# Antibody Fv variants modelled against ElaA

The target was the protein ElaA: MTLSWTCKKFNDLSLTELYELLQLRSEVFVVEQACAFQDIDGQDMAAYHLLGHTPDGKLAAYARLFDAGIAYEEVSIGRVIVAPKFRRFGLGQELMRQAIAHCEQYFAPQPIKIGAQQYLERFYSSFGFVQCGDMYLEDGIPHIPMRRS

The starting binder was an antibody Fv: VH: EVQLQESGPSLVKPSQTLSLTCSVTGDSVSKFLLSWIRKFPGNKLEYMGYIDINGNTDYHPSLKSRISITRDTSKNQYYLQLNSVTTEDTATYYCARNNIYYWGQGTSVTVSS VL: DIVLTQSPATLSVTPGDSVSLSCRASQSVYIFLHWYQQKSHESPRLLIKYIKKLESGIPSRFSGSGSGTDFTLSINSVETEDFGMYFCQQSFSSPYTFGGGTKLEIK

Backbone model:
């Protein structure tokens, strides 16, 4: 399955694009994970939003990208999602390749830091991320900070 | 080290097409969002547009009907084409990479009869 | 288009003086306000990104502040290498725009 990739600043999103990405984030991070937290955290206006659409226009993959000095001192990737109905097509690896490429194109090559859910440590390690601090809980879910040089 | 070098004619006649090249060394053009920016006499800067790694372009609305930004990955180059120039297009033209971060050396273009 | 108005147009100072350069936006640009320096016969150089984040390699005498529509570049104890043009730029909304510049010159 081949996705069409676009990356837009908040102010360049259409209302429909914004609604769909927030709906997807709510479906995965709040409903599926059964975690009541403020997913719409006031940081979306400072972010680039990476959208992967299927040929028939369905949002299948998403990530939120920050330049250095916004979320962390480093460049950051967060809110990494493959929509539930598209997960068995290897899109998670493609999403991360695209997120890194878009960070490098927009923000120049520099370190990237993520707050990874701990059980995904090996997945992110395959892209060169290395744990750079102690495990912590975020909304009751174990996370580890990871950095890619 | 990545380097950007603009090249092209220093003099172009009105109504002709201005064609500039940005040559990249030290890394692949496929890894860059590349922008063209110009500085007019009097120090006014204008962001002309960009091309991203997917080949998507975004152009300043006032230039949209006559500008083209393209790339050639086999030559590791980006191009600016500006059609139907007038004396008001006289400027120093810069290529810039990675959005806000790095600028090339600039090349001066005069549009004159 | 978002208009950026820089003031003053020219600022004449003696080395060692501290100065502030103003950039005002016609509407909010959130955090997407950047500062560039252009010395004579050189290309613009990024000094400060996202209002206040100092770019690597830029001396700590440079700082940025402000929010929304009003922004300031400050230089504490100007050095002789600091003379030149200073531009603000917004990257919040297309088309991206630049201020008209402030020339920092020796008194």
């Amino acid at each position: 399955m081949t996705l069409s990739w676009t990356c837009k600043k908040f102010n360049d999103l259409s209302l429909t694009e914004l609604y769909e990405l927030l709906q997807l984030r709510s479906e995965v991070f709040v409903v599926e994970q059964a975690c009541a937290f403020q997913d719409i955290d006031g940081q979306d206006m400072a972010a680039y939003h990476l959208l992967g659409h299927t040929p028939d226009g369905k949002l299948a993959a998403y990530a939120r990208l920050f330049d250095a000095g916004i979320a962390y001192e480093e460049v950051s990737i967060g809110r990494v999602i493959v929509a539930p109905k598209f997960r068995r097509f290897g899109l998670g690896q493609e999403l991360m390749r695209q997120a890194i490429a878009h960070c490098e194109q927009y923000f120049a090559p520099q370190p990237i830091k993520i707050g990874a859910q701990q059980y995904l440590e090996r997945f992110y390690s395959s892209f060169g991320f290395v744990q750079c601090g102690d495990m912590y809980l975020e909304d009751g879910i174990p996370h580890i900070p990871m950095r890619r040089s | 080290e990545v380097q950007l070098q603009e090249s092209g004619p220093s003099l172009v006649k009105p109504s002709q097409t201005l064609s500039l090249t940005c040559s990249v060394t030290g890394d692949s053009v496929s890894k860059f969002l590349l922008s063209w920016i110009r500085k007019f006499p009097g120090n006014k800067l204008e962001y002309m547009g960009y091309i991203d790694i997917n080949g998507n372009t975004d152009y300043h609305p006032s230039l949209k009907s006559r500008i083209s930004i393209t790339r050639d990955t086999s030559k590791n180059q980006y191009y600016l084409q500006l059609n139907s120039v007038t004396t008001e297009d006289t400027a120093t033209y810069y290529c810039a990479r990675n959005n806000i971060y790095y600028w090339g050396q600039g090349t001066s273009v005069t549009v004159s009869s | 288009d978002i208009v950026l108005t820089q003031s003053p147009a020219t600022l004449s100072v003696t080395p060692g003086d501290s100065v502030s350069l103003s950039c005002r936006a016609s509407q909010s640009v959130y955090i997407f306000l950047h500062w560039y320096q252009q010395k004579s016969h050189e290309s613009p150089r990024l000094l400060i990104k996202y209002i206040k984040k100092l770019e690597s390699g830029i001396p700590s005498r440079f700082s940025g502040s402000g929010s929304g529509t009003d922004f300031t570049l400050s230089i504490n104890s100007v050095e002789t290498e600091d003379f030149g043009m200073y531009f603000c730029q917004q990257s919040f909304s297309s088309p991206y725009t630049f201020g008209g510049g402030t020339k920092l010159e020796i008194k």

The site spanned helical ElaA residues, including Phe10–Asp12, Met45, Ala46 and Glu104–Phe107, neighbouring strand residues, and the Asp67–Ile70 loop. Numbering runs sequentially along each chain, not by an antibody scheme. All structures and binding outcomes were computed, and none was checked by measurement.

(1) Light-chain p.Phe32Asn gave a predicted gain in affinity over the starting design. The phenylalanine had rested against ElaA Lys9 and Ala46, whereas asparagine hydrogen-bonded to ElaA Lys9 and the Met45 backbone. A small amide probably suited these polar partners better than a ring. This mutant became the working design.

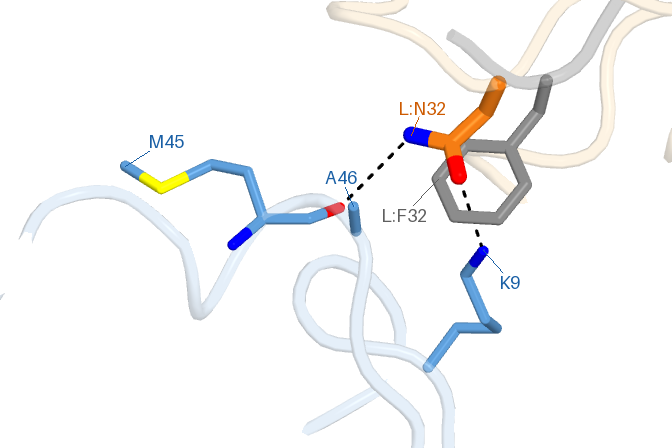
Light-chain p.Phe32Asn beside ElaA Lys9, Met45 and Ala46, with the old side chain gray, the new one orange and target residues blue. Here and below, any dashes link polar atoms that lie close in one sampled model; the description keeps to bonds found in a majority of the models.

(2) After heavy-chain p.Asn98Pro, the modelled interface was plausibly less stable. Asparagine had hydrogen-bonded to the backbone of ElaA Glu104 and Gln105. Proline lay along ElaA Gln105–Ala108 but has no hydrogen-bond donor, and the wider packing apparently did not compensate. The change was dropped.

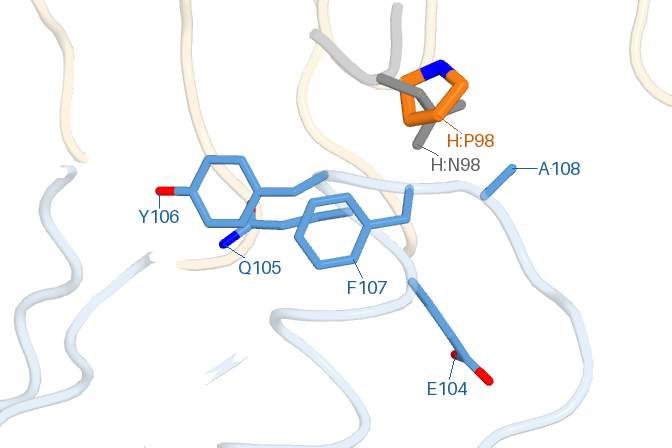
Heavy-chain p.Asn98Pro beside ElaA Glu104–Ala108.

(3) Predicted binding deteriorated after heavy-chain p.Asp52Val. Aspartate had only grazed ElaA Gln105, and valine packed against it. Elsewhere, heavy-chain Leu33 gained a backbone hydrogen bond to that glutamine, while heavy-chain Asn54 lost one to ElaA Trp5. These mixed shifts offered no clear explanation, and aspartate stayed.

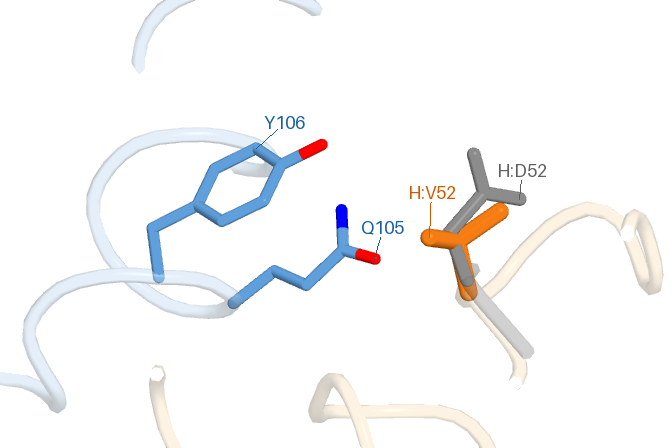
Heavy-chain p.Asp52Val beside ElaA Gln105 and Tyr106.

(4) With heavy-chain p.Arg97Tyr and light-chain p.Ser91Asp and p.Tyr96Ser, the binder was expected to grip ElaA less well. Neither residue at heavy-chain 97 made steady contact. Light-chain Asp91 formed a backbone hydrogen bond to ElaA Lys9, while Ser96 gave up the tyrosine's faint contact with ElaA Lys9 and Asp12. Light-chain Asn32 also lost both hydrogen bonds, possibly the larger cost. None of the changes was kept.

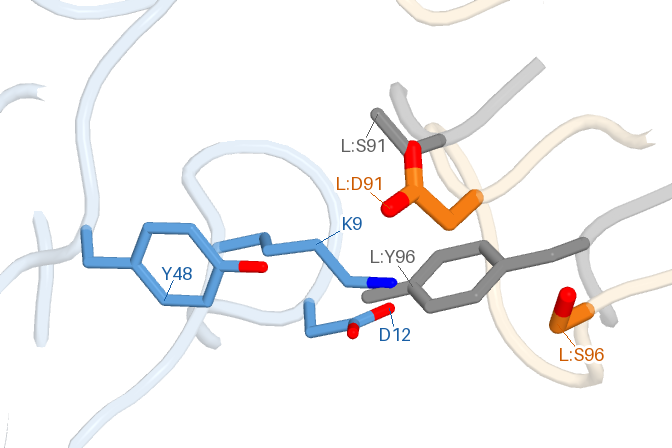
Light-chain p.Ser91Asp and p.Tyr96Ser beside ElaA Lys9, Asp12 and Tyr48.

(5) For heavy-chain p.Tyr101Arg with light-chain p.Lys49Arg, the computed verdict was a gain. At heavy-chain 101, a hydrogen bond to ElaA Asp67 became a salt bridge, and the arginine packed against ElaA Phe107. Light-chain Arg49, a framework residue, preserved the lysine's salt bridge to the same aspartate and added a hydrogen bond to the ElaA Ala68 backbone. Two positive charges thus met one acidic side chain. Both changes entered the working design.

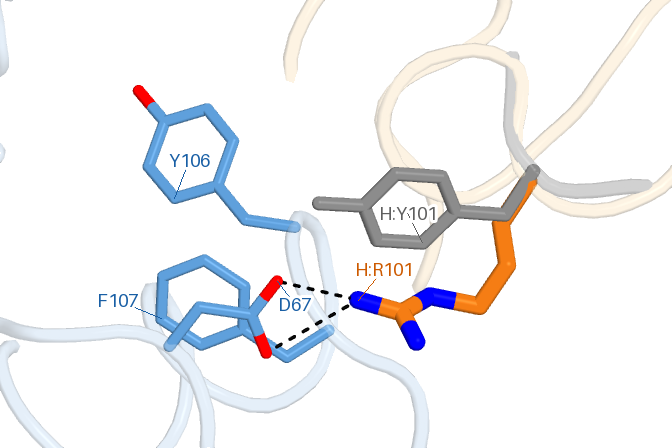
Heavy-chain p.Tyr101Arg beside ElaA Asp67, Tyr106 and Phe107.

(6) Following heavy-chain p.Asn54Ser and light-chain p.Tyr50His and p.Ser93Asp, the complex was predicted to be far less stable. Heavy-chain Ser54, shorter than asparagine, lost the hydrogen bond to ElaA His102. Light-chain His50 still lay against ElaA Asp67 and Ile70, and light-chain Asp93 still bonded to ElaA Asn11, though near the acidic Asp12. Light-chain contacts with ElaA Phe10, Asp12 and the Ala68 backbone also disappeared. Blame could not be apportioned, and all three changes were discarded.

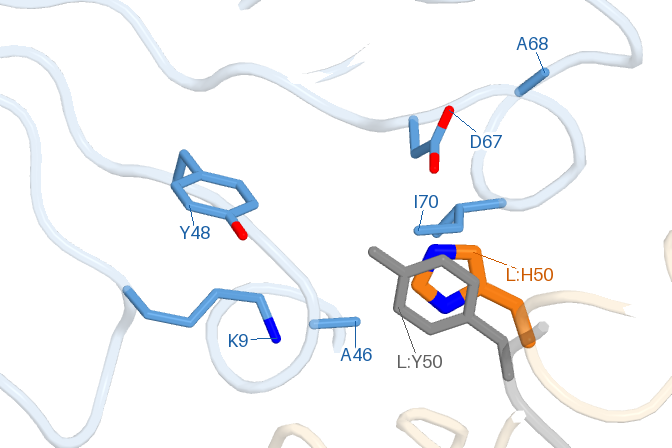
Light-chain p.Tyr50His beside ElaA Lys9, Ala46, Tyr48, Asp67, Ala68 and Ile70.

(7) Heavy-chain p.Asn98His with light-chain p.Asn32Phe gave a predicted loss of affinity. Histidine maintained the hydrogen bonds to the ElaA Glu104 and Gln105 backbone. The restored phenylalanine replaced the bonds to ElaA Lys9 and Met45 with packing. Mutant 1 made that reversal a likely contributor, but histidine's own effect remained unknown. Both asparagines stayed.

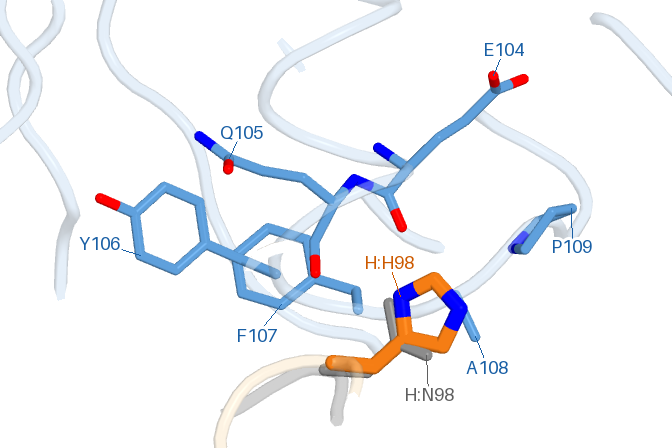
Heavy-chain p.Asn98His beside ElaA Glu104–Pro109.

(8) After light-chain p.Ile31Gly, the modelled interface was plausibly less stable. Isoleucine had packed against ElaA Ala46, and glycine made no steady contact. Removing that hydrophobic contact, and perhaps loosening the loop, probably accounted for the loss. Isoleucine was retained.

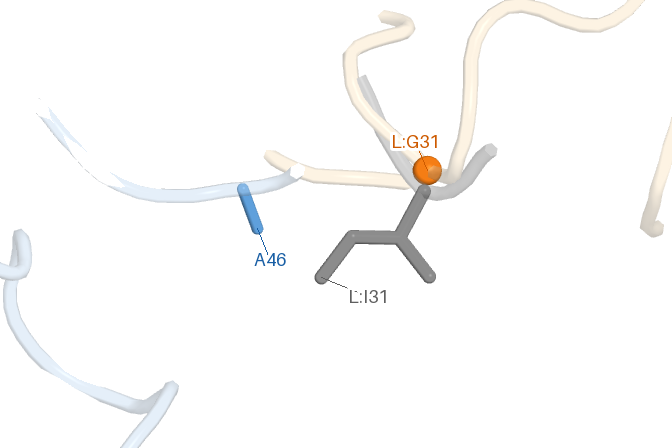
Light-chain p.Ile31Gly beside ElaA Ala46.

(9) Computed binding deteriorated after heavy-chain p.Arg101Tyr. Tyrosine still touched ElaA Phe107 but offered Asp67 a neutral hydrogen bond in place of the salt bridge, and several hydrogen bonds elsewhere lapsed. This single reversal isolated one half of mutant 5 and suggested that the positive charge mattered. Arginine stayed.

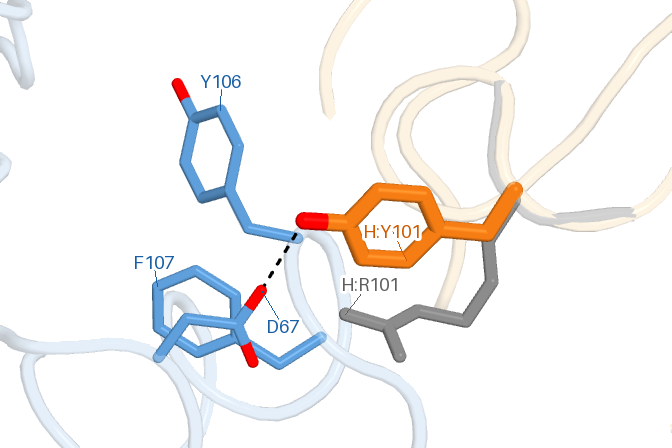
Heavy-chain p.Arg101Tyr beside ElaA Asp67, Tyr106 and Phe107.

(10) With heavy-chain p.Lys31Arg and p.Asn54Asp and light-chain p.Tyr30Trp, the binder was expected to grip ElaA better. Heavy-chain Arg31 formed a salt bridge with ElaA Glu104, which lysine had merely brushed. Heavy-chain Asp54 kept the hydrogen bond to ElaA His102 and packed against Trp5. Light-chain Trp30 rested on ElaA Met45 as tyrosine had, with a larger ring. Any of these could have helped, and all three joined the working design.

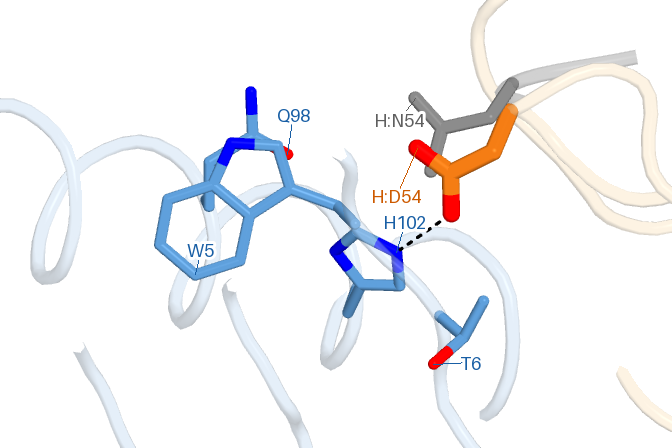
Heavy-chain p.Asn54Asp beside ElaA Trp5, Thr6, Gln98 and His102.

(11) For heavy-chain p.Leu33Tyr with p.Asp54Asn, the computed verdict was a large loss. Tyrosine still packed against ElaA Gln105 and Tyr106 but lacked leucine's backbone hydrogen bond to Gln105. Asparagine held ElaA His102 but left Trp5, and the salt bridge from heavy-chain Arg31 vanished. The bulkier ring may have displaced the loop, although it was not tested alone. Neither change was kept.

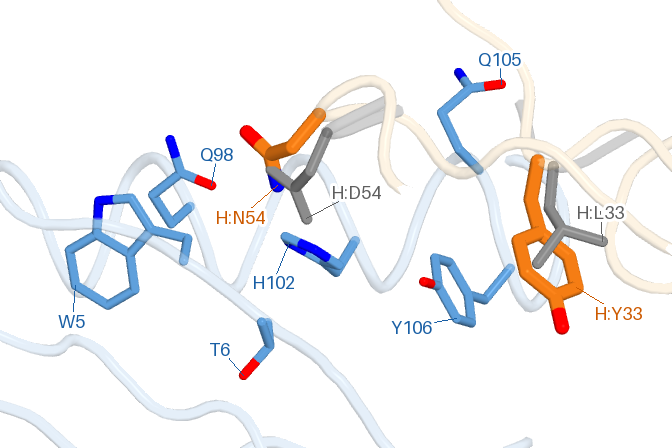
Heavy-chain p.Asp54Asn and p.Leu33Tyr beside ElaA Trp5, Thr6, Gln98, His102, Gln105 and Tyr106.

(12) Following light-chain p.Arg49Lys and p.Phe92Lys, the complex was predicted to be far less stable. The arginine had engaged ElaA Asp67 and Ala68, and the phenylalanine had packed against ElaA Phe10 and Asn11. The mutant could not be placed reliably, so its contacts were unknown. Lysine at light-chain 49 had been accommodated earlier, which cast suspicion on exchanging the ring at 92 for a charge. Both changes were dropped.

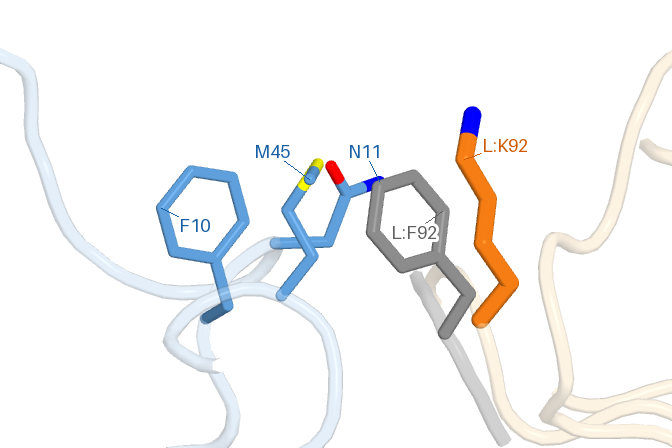
Light-chain p.Phe92Lys beside ElaA Phe10, Asn11 and Met45.

(13) Heavy-chain p.Asn98Gly with light-chain p.Arg49Lys gave a predicted loss of affinity. Glycine gave up the hydrogen bonds to the ElaA Glu104 and Gln105 backbone, as proline had. Lysine kept the salt bridge to ElaA Asp67 but not the bond to the Ala68 backbone. Either could have contributed, and the working design was unchanged.

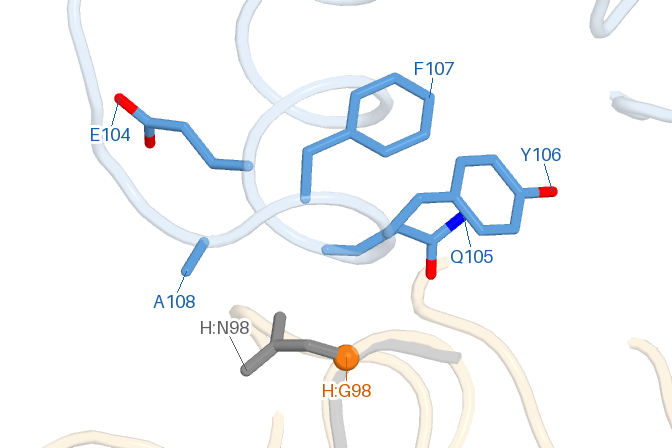
Heavy-chain p.Asn98Gly beside ElaA Glu104–Ala108.

(14) After heavy-chain p.Asp54Asn and light-chain p.Trp30Ser and p.Asn32Glu, the modelled interface was plausibly less stable. Heavy-chain Asn54 hydrogen-bonded to ElaA His102 and the Trp5 backbone. Light-chain Ser30 lost the packing on ElaA Met45, and light-chain Glu32 formed a salt bridge with ElaA Lys9 but lost the Met45 backbone bond. The new charge pair apparently did not offset releasing that methionine. No change was kept.

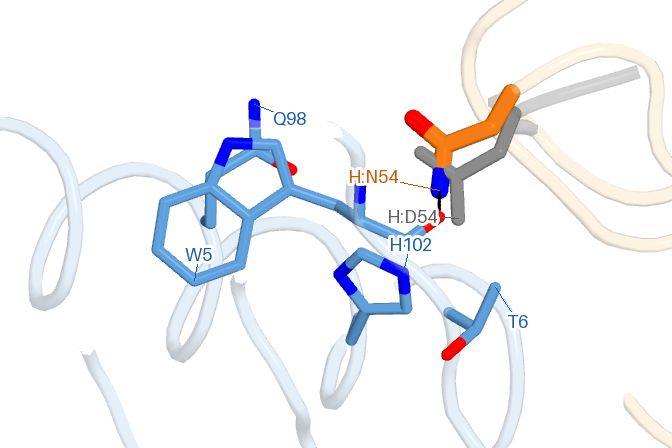
Heavy-chain p.Asp54Asn beside ElaA Trp5, Thr6, Gln98 and His102.

Mutant 10 was the best design overall, with a confidently modelled interface and far better predicted binding than the start. It carried heavy-chain p.Lys31Arg, p.Asn54Asp and p.Tyr101Arg, and light-chain p.Tyr30Trp, p.Phe32Asn and p.Lys49Arg.

Its sequence was: VH: EVQLQESGPSLVKPSQTLSLTCSVTGDSVSRFLLSWIRKFPGNKLEYMGYIDIDGNTDYHPSLKSRISITRDTSKNQYYLQLNSVTTEDTATYYCARNNIRYWGQGTSVTVSS VL: DIVLTQSPATLSVTPGDSVSLSCRASQSVWINLHWYQQKSHESPRLLIRYIKKLESGIPSRFSGSGSGTDFTLSINSVETEDFGMYFCQQSFSSPYTFGGGTKLEIK

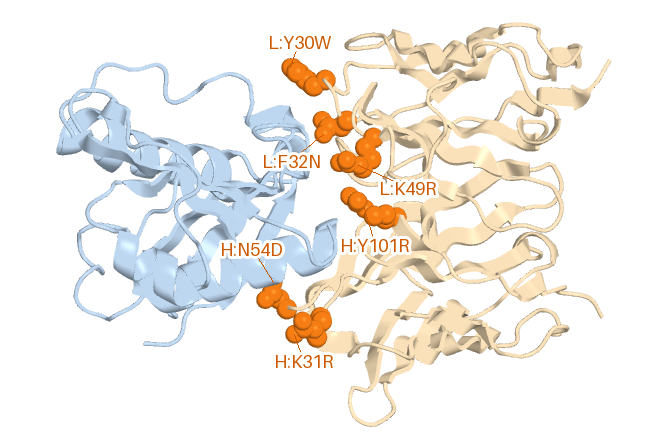
The final complex, with ElaA pale blue, the binder pale orange and side chains differing from the start as orange spheres.

The predictions favored positive charge facing ElaA's acidic residues: arginine at heavy-chain 101 for Asp67 and, supported only in combination, at light-chain 49 for Asp67 and heavy-chain 31 for Glu104. They favored asparagine at light-chain 32 and heavy-chain 98, where the target offered backbone hydrogen bonds, and a residue at heavy-chain 54 able to bond to ElaA His102. Hydrophobic packing came from light-chain Ile31 on ElaA Ala46 and, less well isolated, light-chain Trp30 on ElaA Met45, light-chain Phe92 on ElaA Phe10, and heavy-chain Leu33 on ElaA Gln105 and Tyr106.

The predictions disfavored trading those hydrogen bonds for packing alone, removing the side chain at light-chain 31, and placing valine at heavy-chain 52. Tyrosine at heavy-chain 33, lysine at light-chain 92 and the changes of mutant 6 accompanied the largest predicted losses, though none was tested singly.